Side chains at the interface of a YgiN minibinder

A glutamate projects from a helix of quinol monooxygenase YgiN, from Nannocystis, and meets both a histidine and an arginine of a 93-residue minibinder. To one side of it lies a mostly nonpolar patch of the target, and to the other a run of acidic residues. All structures and binding effects described here are predictions, and none has been measured.

Target sequence: MEDRSVHVVTTLSTRPQAPEAFAGAMRELVQAGRGLPGNRRFEAYQGTSDPREFVVIEVWDSDEAADAHLSADHTEQTFAAIGPLLAVPSAIVRHVRVA

Starting binder: NELSEEEKKNLTEEEKKKIFLKIFEKYHLLSKKIVEEHPEKKAKILFEELMKEAYKELKKYLTDDDAEYYFDIAYNILKFILNIRLRIKRRKQ

The binder faces the target with its second and fourth helices. Each variant makes one substitution in the reference, meaning the best design so far, and is compared with it.

R85D changes a binder arginine on helix 4 that forms a salt bridge with that glutamate, the target's E76. The variant is predicted to bind worse and is set aside. It has no reliable bound structure, but aspartate would put a negative charge opposite E76, probably turning attraction into repulsion.

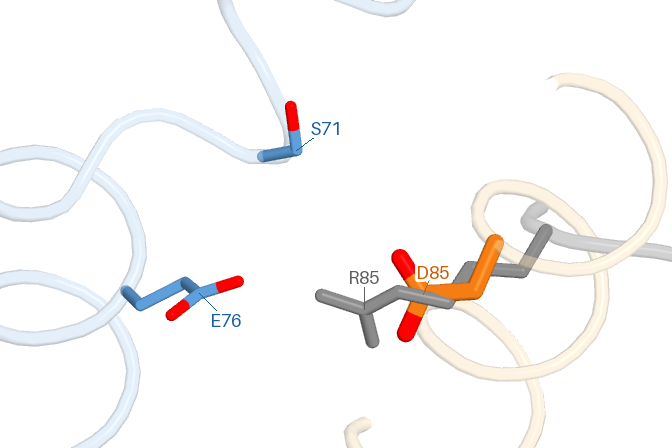
R85D beside target S71 and E76, with the old side chain in gray, the new one in orange and target residues in blue. Each close-up shows one of several predicted models, with close polar atoms joined by dashes; a bond that most other predictions lack is treated as absent in the text.

On helix 2, F24I replaces a phenylalanine that rests against the target's A80. The predicted effect is strongly negative, so F24 stays. The binder can no longer be placed with confidence. A shorter, branched side chain may be unable to cover the small alanine as a flat ring does.

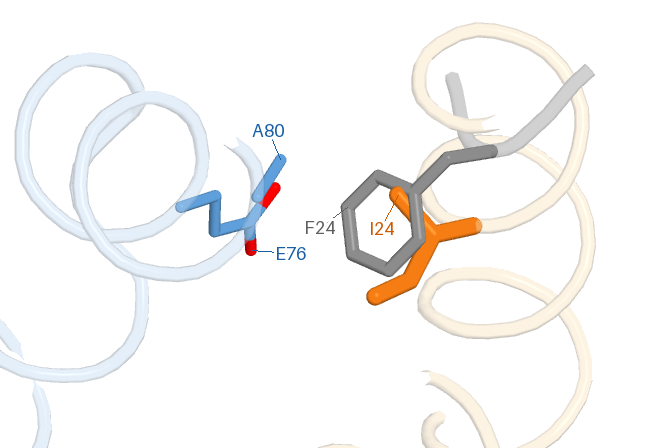
F24I with target E76 and A80.

I84V trims a carbon from a helix 4 isoleucine in contact with the target's L70. This variant is expected to be a much stronger binder and becomes the reference. Valine keeps the L70 contact and also meets the target's D67. The smaller side chain may let the two helices settle together more comfortably.

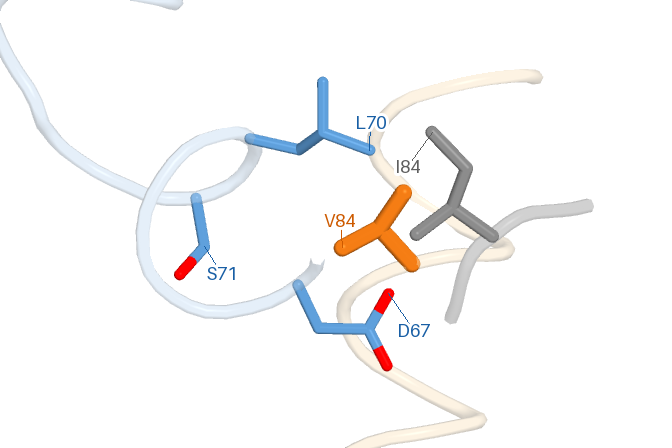
I84V with target D67, L70 and S71.

I23V makes the same trim on helix 2, at a residue with no consistent contact with the target. It outperforms the reference in silico and is carried forward alongside V84. Valine makes no lasting contact either, so the contacts do not explain the gain.

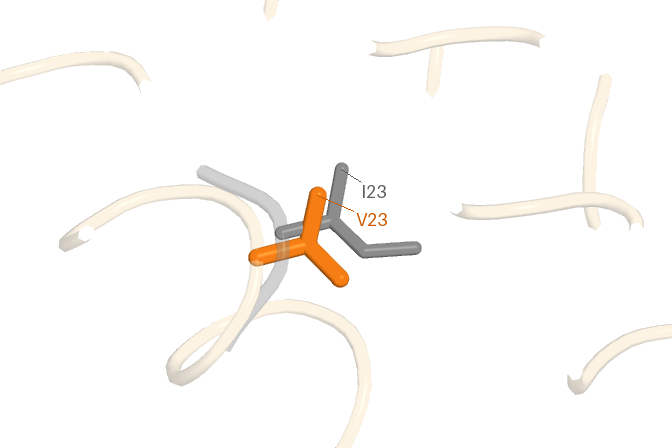
I23V, with no target residue near enough to draw.

I81L moves the branch point of a helix 4 side chain that lies against the target's E76. Predicted binding is about the same, and the reference keeps isoleucine. Leucine touches the target's F79 as well as E76, but the added contact brings no evident benefit.

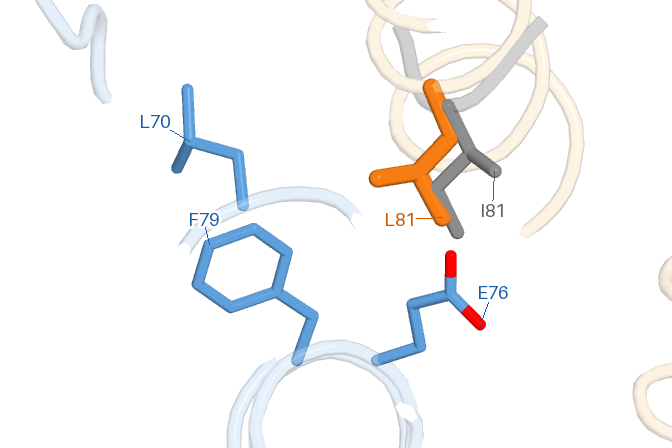
I81L with target L70, E76 and F79.

F20P puts proline into helix 2, in place of a ring that leans on the target's P84. The variant is predicted to bind far worse and is dropped. No trustworthy pose emerges. Proline lacks the backbone hydrogen that helical hydrogen bonding needs, so it probably distorts the helix besides removing the ring.

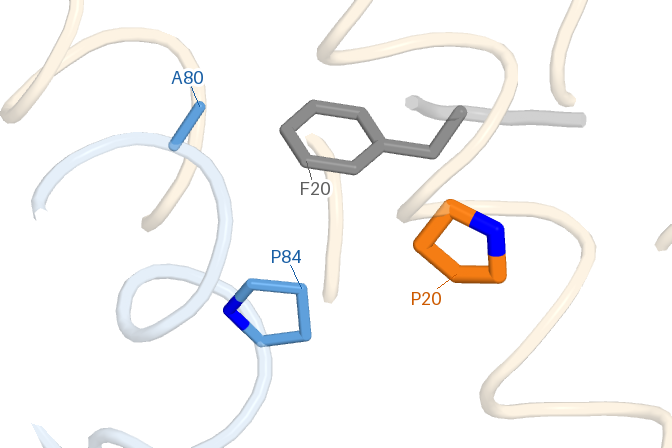
F20P with target A80 and P84.

V84I restores the starting residue where the binder's valine meets the target's D67 and L70. It underperforms in silico, and valine stays. Isoleucine touches these same residues, so the presence of a D67 contact cannot by itself explain valine's advantage. Both directions of the swap favor the smaller side chain, which suggests that space here is tight.

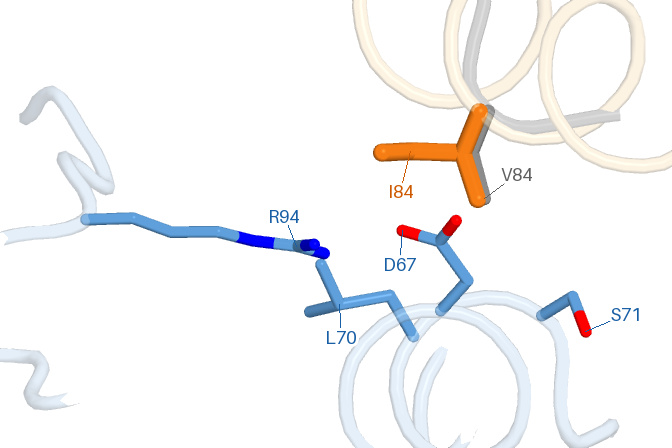
V84I with target D67, L70, S71 and R94.

Near the end of helix 4, R91N replaces an arginine that lies against the target's E64 and forms salt bridges with E64 and D67, while sitting close to the target's positively charged R94. A much weaker binder is expected, and the substitution is not kept. The bound arrangement becomes uncertain. Short, neutral asparagine cannot form salt bridges, and their loss likely outweighs any relief from repulsion by R94.

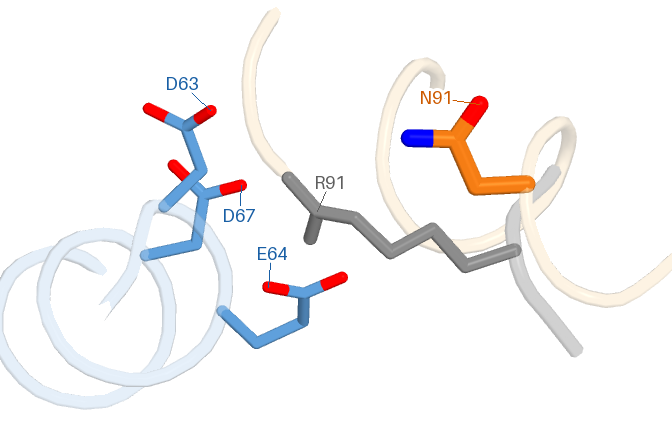
R91N, laid onto the earlier design's pose, with target D63, E64 and D67.

R91Y exchanges that same salt-bridging arginine for tyrosine. The predicted effect is negative, so R91 remains. The ring lies against the target's D63, E64 and D67 and hydrogen bonds to D67. Tyrosine's reach may explain why it costs less than asparagine, but neither neutral residue matches arginine against this acidic patch.

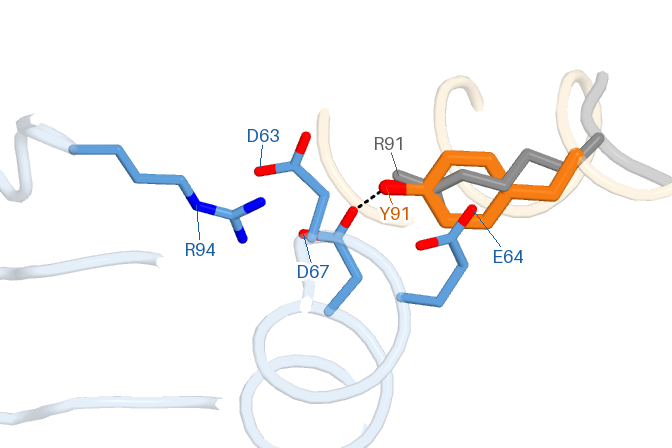
R91Y with target D63, E64, D67 and R94.

One helical turn back, R87H alters a binder arginine that rests on the target's D67 and pairs with its charge, also near the target's R94. The variant underperforms by a wide margin in silico and is discarded. It yields no dependable pose. Histidine is shorter and mostly uncharged at neutral pH, so a lost salt bridge is the likely cause.

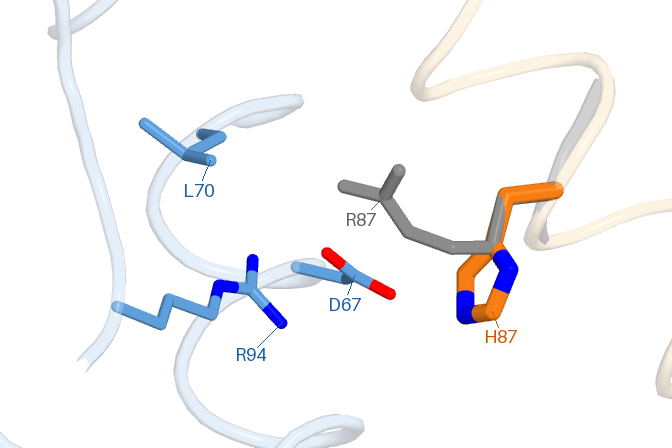
R87H, laid onto the earlier design's pose, with target D67, L70 and R94.

K32E reverses the charge of a helix 2 lysine that only grazes the target's D73. It is predicted to bind far worse, and lysine stays. How this variant would sit on the target is unclear. Charges act beyond direct contact, so a glutamate here may be repelled by D73 and the acidic surface around it.

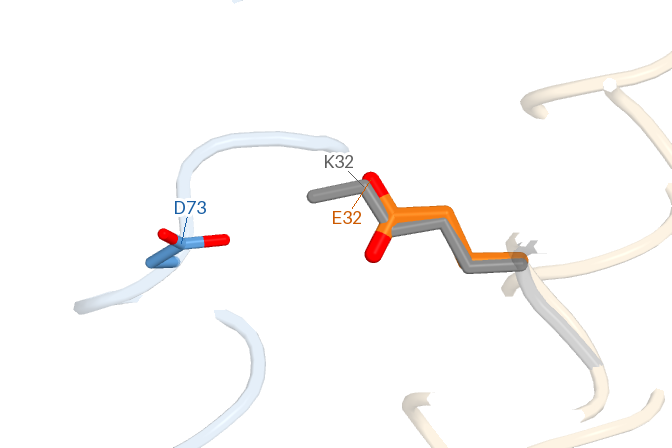
K32E with target D73.

N76K places lysine at a helix 4 asparagine of the binder that has no stable contact with the target in the reference. The predicted effect is neutral, and the reference is unchanged. Lysine reaches the target's P89 but forms no salt bridge, which suggests that extra positive charge does little without an acidic partner.

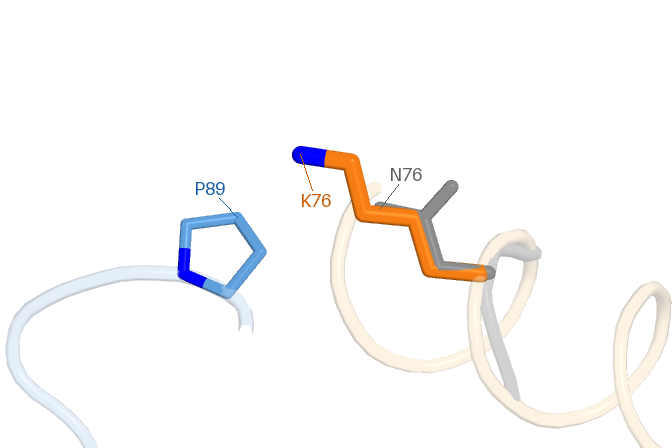
N76K with target P89.

F24I comes up again, now with V23 and V84 in place, and again replaces the ring on the target's A80. The variant is expected to be a far weaker binder, so F24 is retained. This time there is a structure to read, in which isoleucine loses A80 and merely brushes the target's E76. Elsewhere, binder Y69, F80 and R91 gain packing against target R15, R94 and D63, respectively, while binder R87 loses its packing against D67. Such scattered changes suggest that the ring helps set the position of the whole binder.

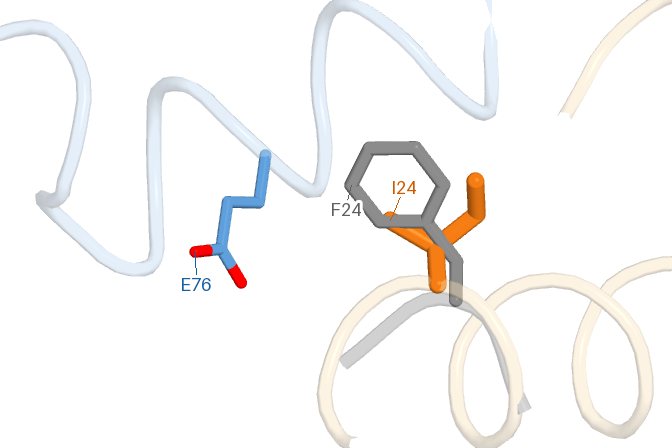
F24I with target E76, the old binder laid onto the new pose.

I81M puts a flexible, unbranched methionine where the binder's isoleucine meets the target's E76. It is predicted to bind worse and is not adopted. Methionine touches the target's E76 and F79, just as leucine does, so the contacts do not account for the difference. The cost of holding a more flexible side chain still is one possibility.

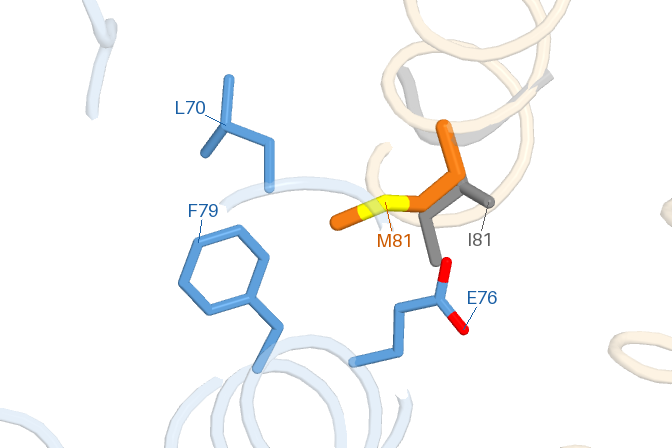
I81M with target L70, E76 and F79.

F20W enlarges the helix 2 ring that sits on the target's P84. In silico it performs about as well as the reference, which stays as it is. Tryptophan spreads over the target's A80, G83 and P84. Binder E13 gains a salt bridge to target R15, and binder Y69 gains hydrogen bonds to the target backbone at P84 and L86, but binder I81 loses contact with E76. The gains may be offset by the adjustment needed to fit the larger ring.

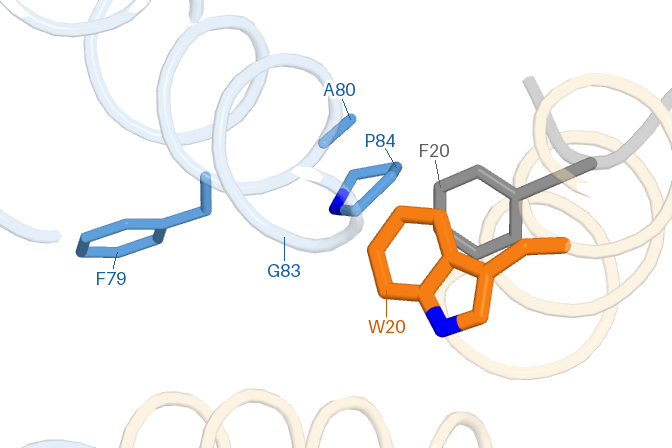
F20W with target F79, A80, G83 and P84.

F20Y adds a hydroxyl to the same phenylalanine against the target's P84. The predicted effect is positive, and this variant becomes the reference. Tyrosine keeps P84, lies against the target's A80 and hydrogen bonds to its backbone. Since tryptophan also reaches A80 without a net benefit, the hydrogen bond is a plausible source of the gain.

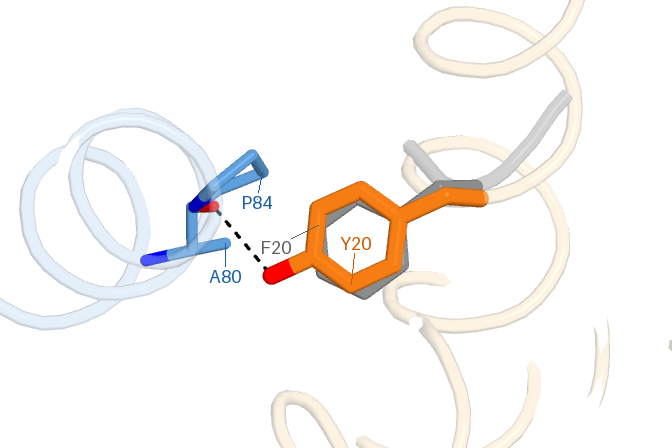
F20Y with target A80 and P84.

The best design overall carries F20Y, I23V and I84V. It has a confidently modelled interface and is predicted to bind far better than the starting binder.

Final binder: NELSEEEKKNLTEEEKKKIYLKVFEKYHLLSKKIVEEHPEKKAKILFEELMKEAYKELKKYLTDDDAEYYFDIAYNILKFILNVRLRIKRRKQ

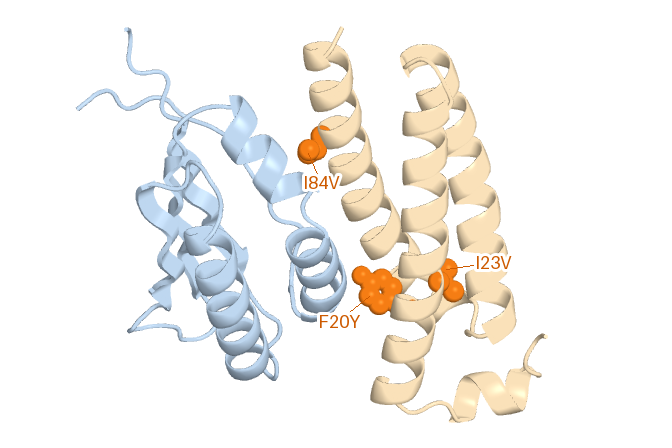
The whole final complex, with the target in pale blue, the binder in pale orange and the side chains that differ from the start as orange spheres.

The predictions favor a binder that offers rings to the target's nonpolar patch and positive charges to its acidic stretch. On helix 2, that means phenylalanine at position 24 over the target's A80, and tyrosine at 20 to span A80 and P84 with a backbone hydrogen bond. Binder L21, Y70, I73, I77 and F80 complete the packing around the target's F79 to P84, while binder H28 and Y69 hydrogen bond to target E76 and R15, although no variant tests these positions.

Along helix 4, the predictions favor arginine at 85 for the target's E76, at 87 for D67, and at 91 for E64 and D67. Beside them, valine suits position 84 better than isoleucine, and either isoleucine or leucine serves at 81. The changes to avoid, on this computed evidence, are acidic residues at 32 or 85, neutral replacements at 87 or 91, methionine at 81, isoleucine in place of the ring at 24, and proline at 20.